A helical minibinder against the DsbD N-terminal domain

The starting design is a 93-residue minibinder that lays its second and third helices against a surface made mostly of loops. Its target is a bacterial protein containing the N-terminal domain of the thiol:disulfide interchange protein DsbD. All structures and binding outcomes here are computed, and none comes from an assay.

Target sequence: MKQVFFSLALLITVATAQAQAANPVSWAFSSKKISGNVYEVKMTATMQNGWHLYAQTQPKDAIAIPTTFEFAKNPLVQYDGKVKETGKLEKFVDNDLGVSANQYSKQVVFTQKVVLKGKAASNVSGNVTYQTCDDKKCLPPKTVSFNVALK

Starting design: NEAMEGLSPEEREEYERLFRERMREMKEYLERLEREGRETGNKTLLKVVEYHRFYAEEIEELGPAELEDLIWLFIRLEKYVELIRRRAREAAQ

Predicted complex (target, then binder):
């Protein structure tokens, strides 16, 4: 029995590597005061090299699942306008499959302007649902919850 | 793998059974779609089958913990097939 330990260690290493490869997108959430009672909630996605995140708006007949935000109702908070995107927009076209997509590589920043009613401190919470793909495969859509203090 | 952690032996057996059943259904569906593509001369459908068969085989090698990936692969395949069939109907009008 030459290497029972060796075989077990190899299995653990493989499992760990697969778990890391299955989560190529990380999110960061923050806020900043713009003026008075107006804040900007910042939701930043960072993708590992080779992976893409899809924009909120997609061309007709897109198969890509768009990134969507859901904000929890908060009587102390007024949401002002739509979530804006900042990043290098890529208009991907697959002529063989007859589909196209609007996507980002490396990083994209989503921002939501909010107005805090009154003087009490408050938070913005919600979730983002997104799908990420590389050149070969797409992972299942994931939902990430956030809770950001307005400060 | 996290997908199967904490499952009882009975729950693990059911999870593995579902994976085998979904994989069989995926392979049978890909075979039917391939026949349709060859019979109708639909090269886009044949390409879609080729891509999804490749990913299904990768998922099969990784094993039952990848059941959710298999389900989403099937959902994506259905979206492509619906799009291709709709475009074929529109072109025939």
């Amino acid at each position: 029995m030459k290497q029972v330990f060796f075989s077990l260690a190899l299995l653990i290493t493989v499992a760990t590597a697969q778990a890391q490869a299955a989560n190529p997108v990380s999110w960061a959430f923050s806020s900043k005061k713009i003026s008075g009672n107006v804040y900007e909630v910042k939701m930043t996605a960072t993708m590992q090299n080779g992976w893409h995140l899809y924009a909120q708006t997609q061309p007709k007949d897109a198969i890509a699942i768009p990134t969507t935000f859901e904000f929890a109702k908060n009587p102390l908070v007024q949401y002002d306008g739509k979530v804006k995107e900042t990043g290098k927009l890529e208009k991907f076209v697959d002529n063989d499959l007859g589909v196209s997509a609007n996507q980002y590589s490396k990083q994209v920043v989503f921002t939501q302007k909010v107005v805090l009613k009154g003087k009490a401190a408050s938070n913005v919470s919600g979730n983002v649902t997104y799908q990420t793909c590389d050149d070969k495969k797409c992972l299942p859509p994931k939902t990430v919850s956030f809770n950001v203090a307005l400060k | 793998n996290e997908a199967m952690e904490g499952l009882s032996p009975e729950e693990r057996e059911e999870y593995e059974r579902l994976f085998r059943e979904r994989m069989r259904e995926m392979k049978e569906y890909l075979e039917r779609l391939e026949r349709e593509g060859r019979e109708t001369g639909n090269k886009t459908l044949l390409k879609v089958v080729e891509y999804h068969r490749f990913y299904a085989e990768e998922i099969e090698e990784l094993g039952p913990a990848e059941l959710e990936d298999l389900i989403w692969l099937f959902i994506r395949l259905e979206k492509y097939v619906e799009l291709i069939r709709r475009r074929a109907r529109e072109a025939a009008q």

On binder helix 2, Thr44 meets target Leu97, and Tyr55 meets target Lys136 and Lys137. On helix 3, Trp72 covers target Pro140 and Pro141, Tyr80 lies across target Ile63, Leu97 and Val99, and Arg86 and Arg87 pair with target Asp61. Every swap is in the binder, and each mutant is compared with its parent, the best design so far.

1. Is Glu66Leu + Asp69Asn + Arg76Met predicted to bind more tightly than the parent? Loop residue Glu66 has no lasting target contact, while on helix 3 Asp69 grazes target Pro140 and Arg76 grazes target Ile63 and Cys138. Prediction: Yes, more tightly, and this becomes the parent. The binder shifts, settling Asn69 against target Pro140 and Met76 against target Ile63, Gln131 and Cys138. Uncharged side chains may suit this largely nonpolar patch, though no single swap can be credited.

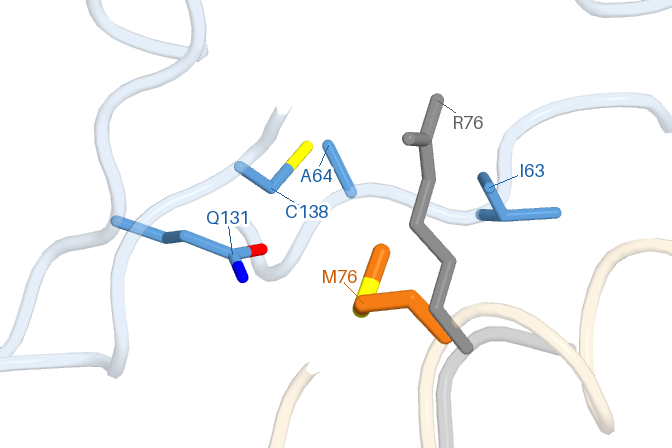
Arg76Met with target Ile63, Ala64, Gln131 and Cys138, showing the old side chain in gray, the new in orange and the target residues in blue. These views use one predicted model apiece and draw its polar contacts as dashes; some don't hold up in repeat predictions, and the text doesn't count them.

2. After Tyr51Arg, which replaces a helix 2 ring resting on target Leu97, is the binder expected to bind more or less avidly? Prediction: More avidly, it seems, and the swap is kept. Arg51 still reaches Leu97 and adds a salt bridge to target Asp94. Its long stem and charged tip probably suit a spot where nonpolar and acidic residues adjoin.

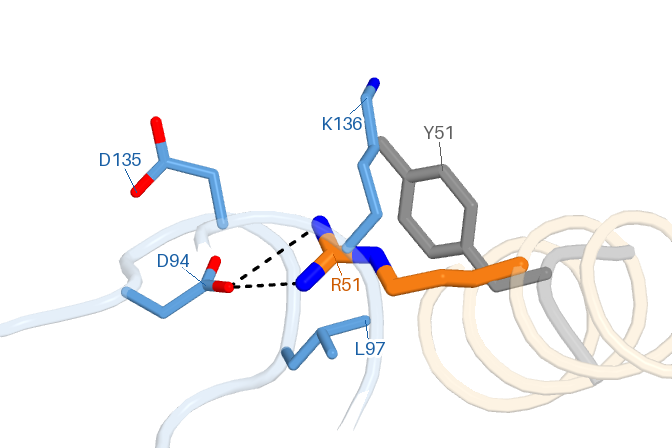
Tyr51Arg with target Asp94, Leu97, Asp135 and Lys136.

3. Suppose Tyr55Asp is introduced where the tyrosine leans on target Lys137. What happens to modelled binding? Prediction: It probably weakens sharply, so the parent stays. Asp55 still touches Lys137, but the binder moves, losing the bridge from Arg51 to target Asp94 and the hydrogen bond from Arg87 to the backbone of target Gly98. A short acid seems a poor replacement for the ring, even beside a lysine.

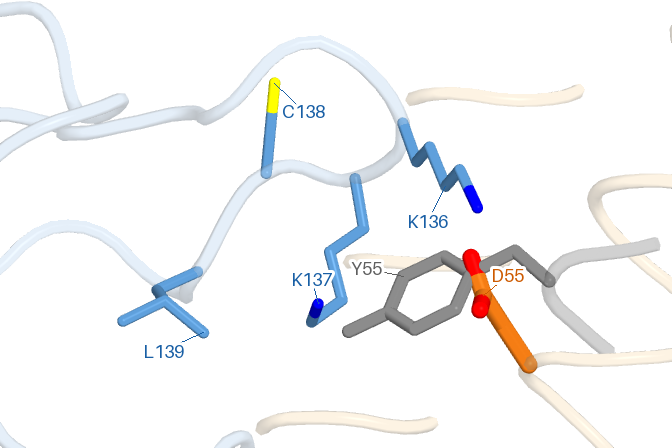
Tyr55Asp with target Lys136, Lys137, Cys138 and Leu139.

4. Is Tyr55Gln, at that same contact with target Lys137, a predicted gain-of-affinity swap? Prediction: No, computed affinity is about unchanged, and the parent stays. Gln55 maintains the contact, suggesting that a neutral side chain with enough reach can stand in for the ring.

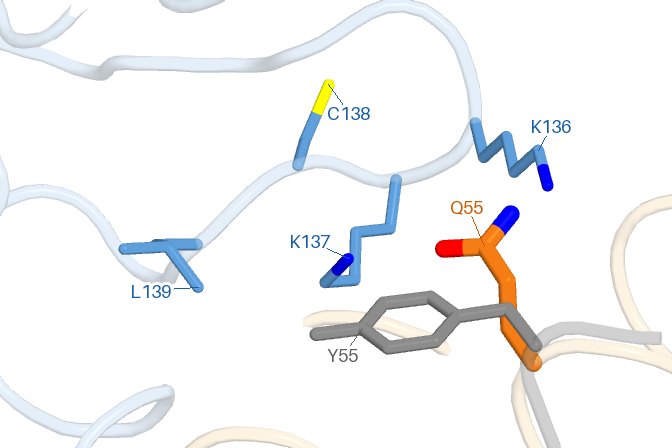
Tyr55Gln with target Lys136, Lys137, Cys138 and Leu139.

5. Is Phe54Asn, at a helix 2 position with no lasting target contact, expected to bind more tightly than the parent? Prediction: Yes, more tightly, and it is carried forward. Asn54 does not engage the target either, so the contacts leave this gain unexplained.

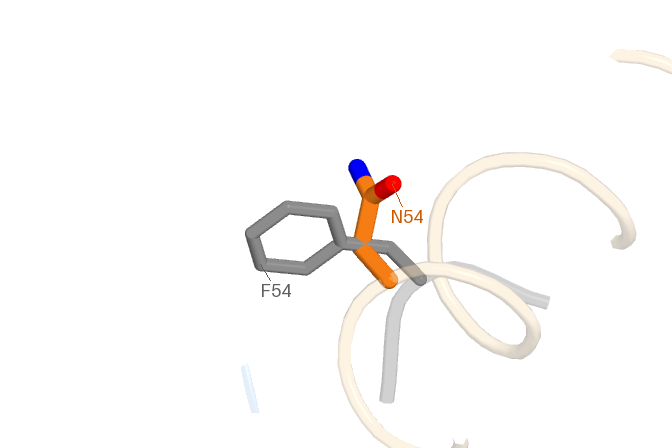
Phe54Asn, with no target residue near enough to draw.

6. After Arg51Met + Glu58Asp + Leu66Tyr, is modelled binding more or less avid? In the parent, Arg51 bridges to target Asp94 and Asp96 and touches Leu97, Glu58 pairs with target Lys137, and Leu66 brushes target Gln18. Prediction: Apparently neither, and the parent stays. Those salt bridges vanish, Asp58 only brushes Gln18 and Tyr66 lies free, but Met51 holds Leu97. Either the bridges are dispensable or new contacts, such as binder Met76 with target Gln131, compensate.

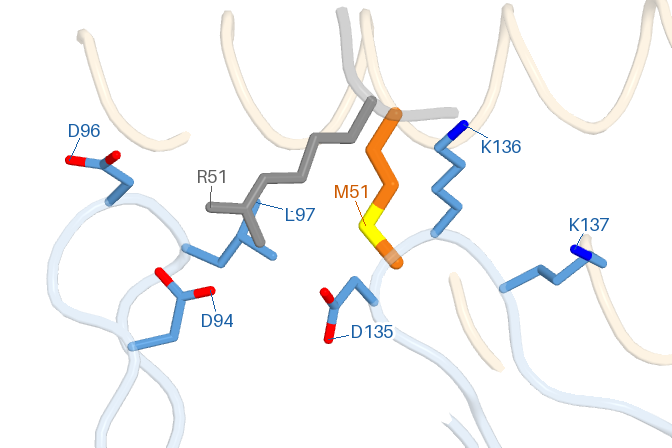
Arg51Met with target residues including Asp94, Asp96 and Leu97.

7. Suppose Lys47Arg + Leu62Phe + Arg87Glu is introduced. Lys47 skims target Asp96 and Leu97, Leu62 rests on target Gln18, and Arg87 holds target Asp61 and the Gly98 backbone. What happens to modelled binding? Prediction: It probably weakens, and the mutant is dropped. Arg47 settles against Asp96, Phe62 only grazes Gln18, and Glu87 loses both partners. Repulsion between Glu87 and Asp61 is a plausible cause, though it is not tested alone.

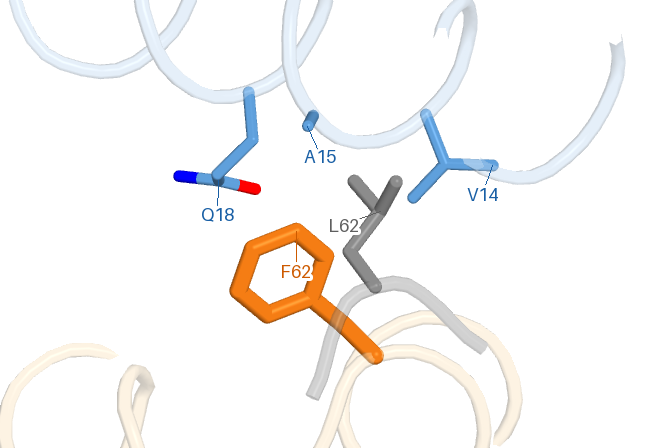
Leu62Phe with target Val14, Ala15 and Gln18.

8. Does Glu68Phe + Met76Ala + Leu83Glu bring a gain in predicted affinity? These helix 3 residues touch target Pro140, Ile63 and Asp61, respectively. Prediction: No, it greatly reduces computed affinity, and the parent stays. The mutant cannot be placed reliably on the target, so its contacts are unknown. Shortening Met76 and putting an acid near Asp61 could both contribute.

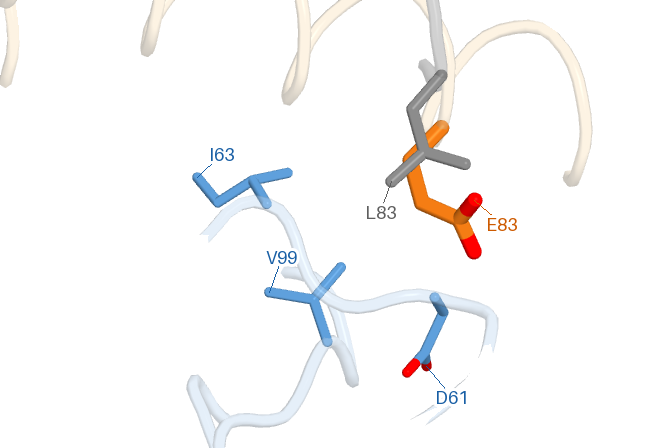
Leu83Glu with target Asp61, Ile63 and Val99.

9. Is Arg87Gln, which alters a partner of target Asp61 and Gly98, predicted to bind more tightly than the parent? Prediction: No, about as tightly, and it is not kept. Gln87 gives up the salt bridge but retains the backbone hydrogen bond, while binder Leu83 gains contact with target Ile63 and Val99. A hydrogen bond donor may be enough here.

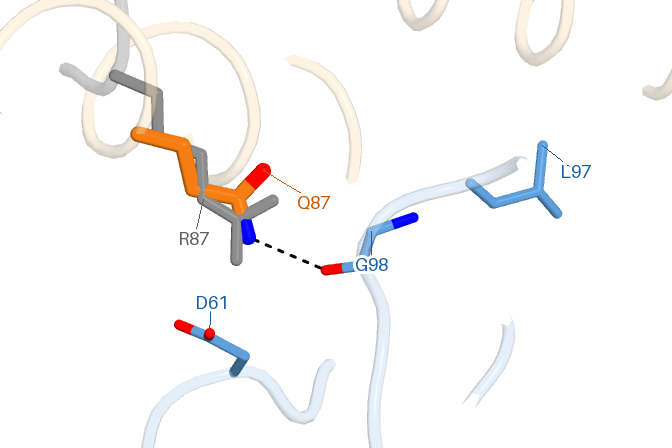
Arg87Gln with target Asp61, Leu97 and Gly98.

10. After Lys79Gly + Tyr80Glu + Arg86Met, is modelled binding more or less avid? Lys79 lies against target Ile63, Tyr80 spans target Ile63, Leu97 and Val99, and Arg86 pairs with target Asp61. Prediction: Far less avid, it seems, so the parent stays. Gly79 and Met86 disengage, Glu80 loses Val99, and binder Arg51 leaves target Asp94 and Leu97. A charge on the nonpolar patch is probably costly, and glycine may loosen the helix.

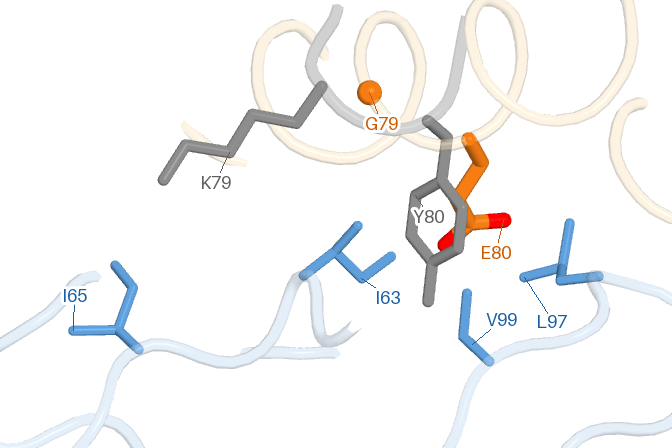
Lys79Gly + Tyr80Glu with target Ile63, Ile65, Leu97 and Val99.

11. Suppose Arg51Glu + Tyr55Glu + Leu62Gly is introduced. Arg51 engages target Asp94, Asp96 and Leu97, Tyr55 meets target Lys137, and Leu62 meets target Gln18. What happens to modelled binding? Prediction: It probably weakens greatly, and the mutant is dropped. The binder shifts, and Glu51 and Gly62 lose contact, though Glu55 stays on Lys137. The target aspartates may repel Glu51, and an acid at 55 has already fared badly alone.

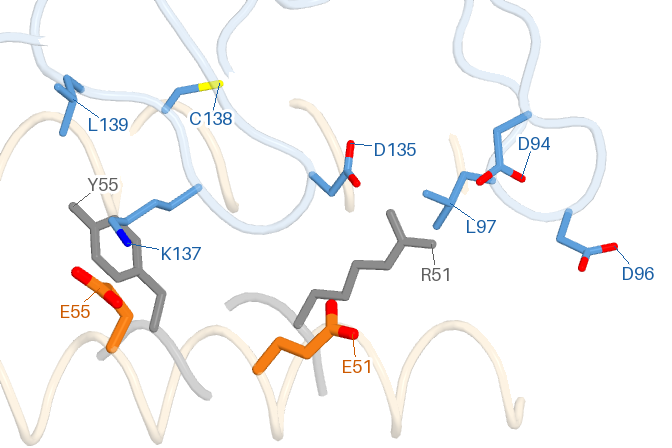
Arg51Glu + Tyr55Glu with target residues including Asp94, Asp96, Leu97 and Lys137.

12. Is Leu62Ala, which trims the side chain resting on target Gln18, a predicted gain-of-affinity swap? Prediction: No, computed affinity is essentially unchanged, and the parent stays. Ala62 no longer reaches Gln18, which suggests that this contact contributes little.

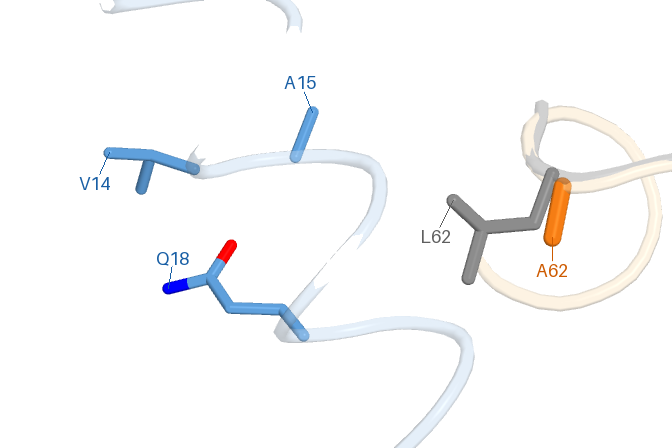
Leu62Ala with target Val14, Ala15 and Gln18.

13. Is Arg86Trp, replacing a salt bridge partner of target Asp61, expected to bind more tightly than the parent? Prediction: No, about as tightly, and it is not kept. Trp86 finds no lasting partner and binder Arg51 loses its bridge to target Asp94, while binder Met76 gains target Gln131 and Cys138. The bridge from position 86 appears dispensable.

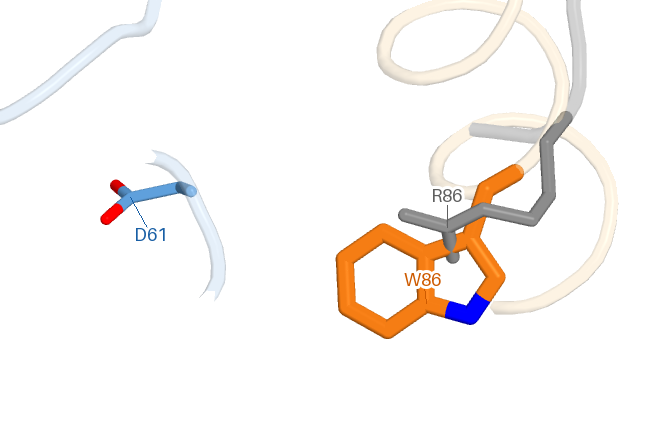
Arg86Trp with target Asp61.

14. After Arg51Lys + Tyr55Gln + Ile84Pro, is modelled binding more or less avid? Arg51 holds target Asp94, Asp96 and Leu97, Tyr55 touches target Lys137, and Ile84 has no regular target partner. Prediction: Less avid, it seems, and the parent stays. Lys51 keeps Leu97, Gln55 keeps Lys137, and both hydrogen bond to the backbone of target Lys136, but positions 51 and 86 lose their salt bridges. Since Tyr55Gln is tolerated alone, suspicion falls on Lys51 or on proline distorting helix 3.

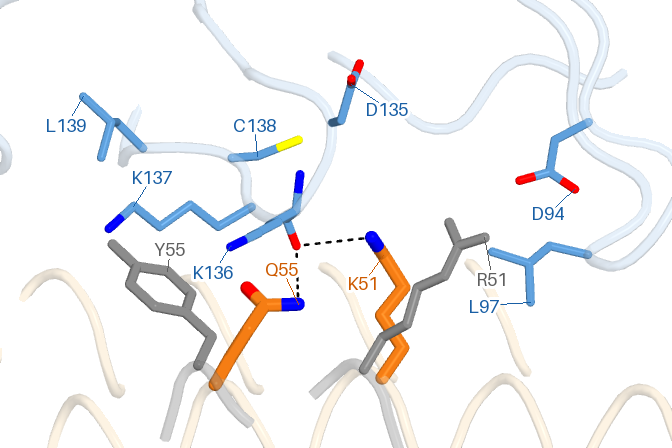
Arg51Lys + Tyr55Gln with target residues including Asp94, Leu97, Lys136 and Lys137.

15. Suppose Trp72Leu is introduced where the tryptophan covers target Ile65, Pro140 and Pro141. What happens to modelled binding? Prediction: It probably weakens sharply, so the parent stays. Leu72 touches target Cys138 through Pro141 but misses Ile65, while binder Glu68 loses target Pro140 and binder Met76 loses target Ile63. The broad ring likely spans the two target loops as leucine cannot.

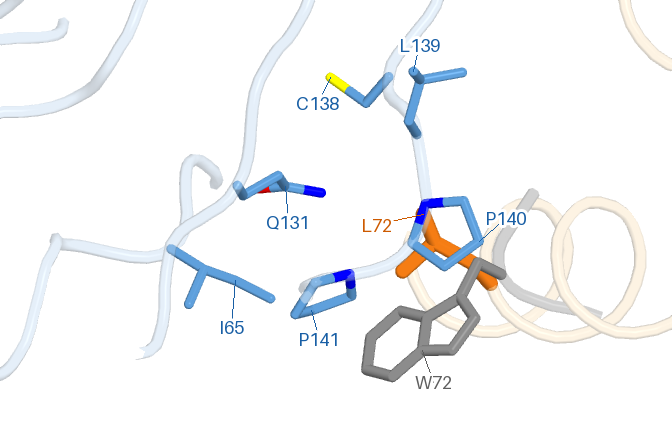
Trp72Leu with target residues including Ile65, Cys138, Leu139, Pro140 and Pro141.

The best design overall is mutant 5, which carries Tyr51Arg + Phe54Asn + Glu66Leu + Asp69Asn + Arg76Met. It is predicted to bind far better than the starting design, with a confidently modelled interface.

Final design: NEAMEGLSPEEREEYERLFRERMREMKEYLERLEREGRETGNKTLLKVVERHRNYAEEIEELGPALLENLIWLFIMLEKYVELIRRRAREAAQ

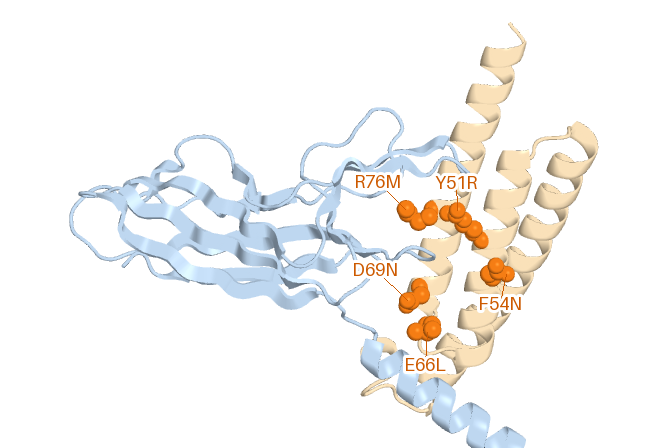
The final complex, with the target pale blue, the binder pale orange and the side chains that differ from the start as orange spheres.

What does this target want from a binder? The predictions favor large nonpolar side chains on helix 3, most clearly Trp72 over target Ile65, Pro140 and Pro141. Met76 and Tyr80 around target Ile63, and Asn69 at target Pro140, have support only from combined swaps. On helix 2, the predictions favor arginine over tyrosine at 51, beside target Leu97 and its neighboring aspartates, although methionine is tolerated in one combination. Tyrosine or glutamine serves at 55, and Asn54 helps for reasons unknown. Position 87 accepts arginine or glutamine as a donor to the backbone of target Gly98, while binder Leu62 and Arg86 are replaceable.

The predictions argue against leucine at 72 and aspartate at 55. Less directly, they disfavor acids at 51, 80, 83 and 87, which face acidic or nonpolar target residues, and glycine or proline within the contacting helices.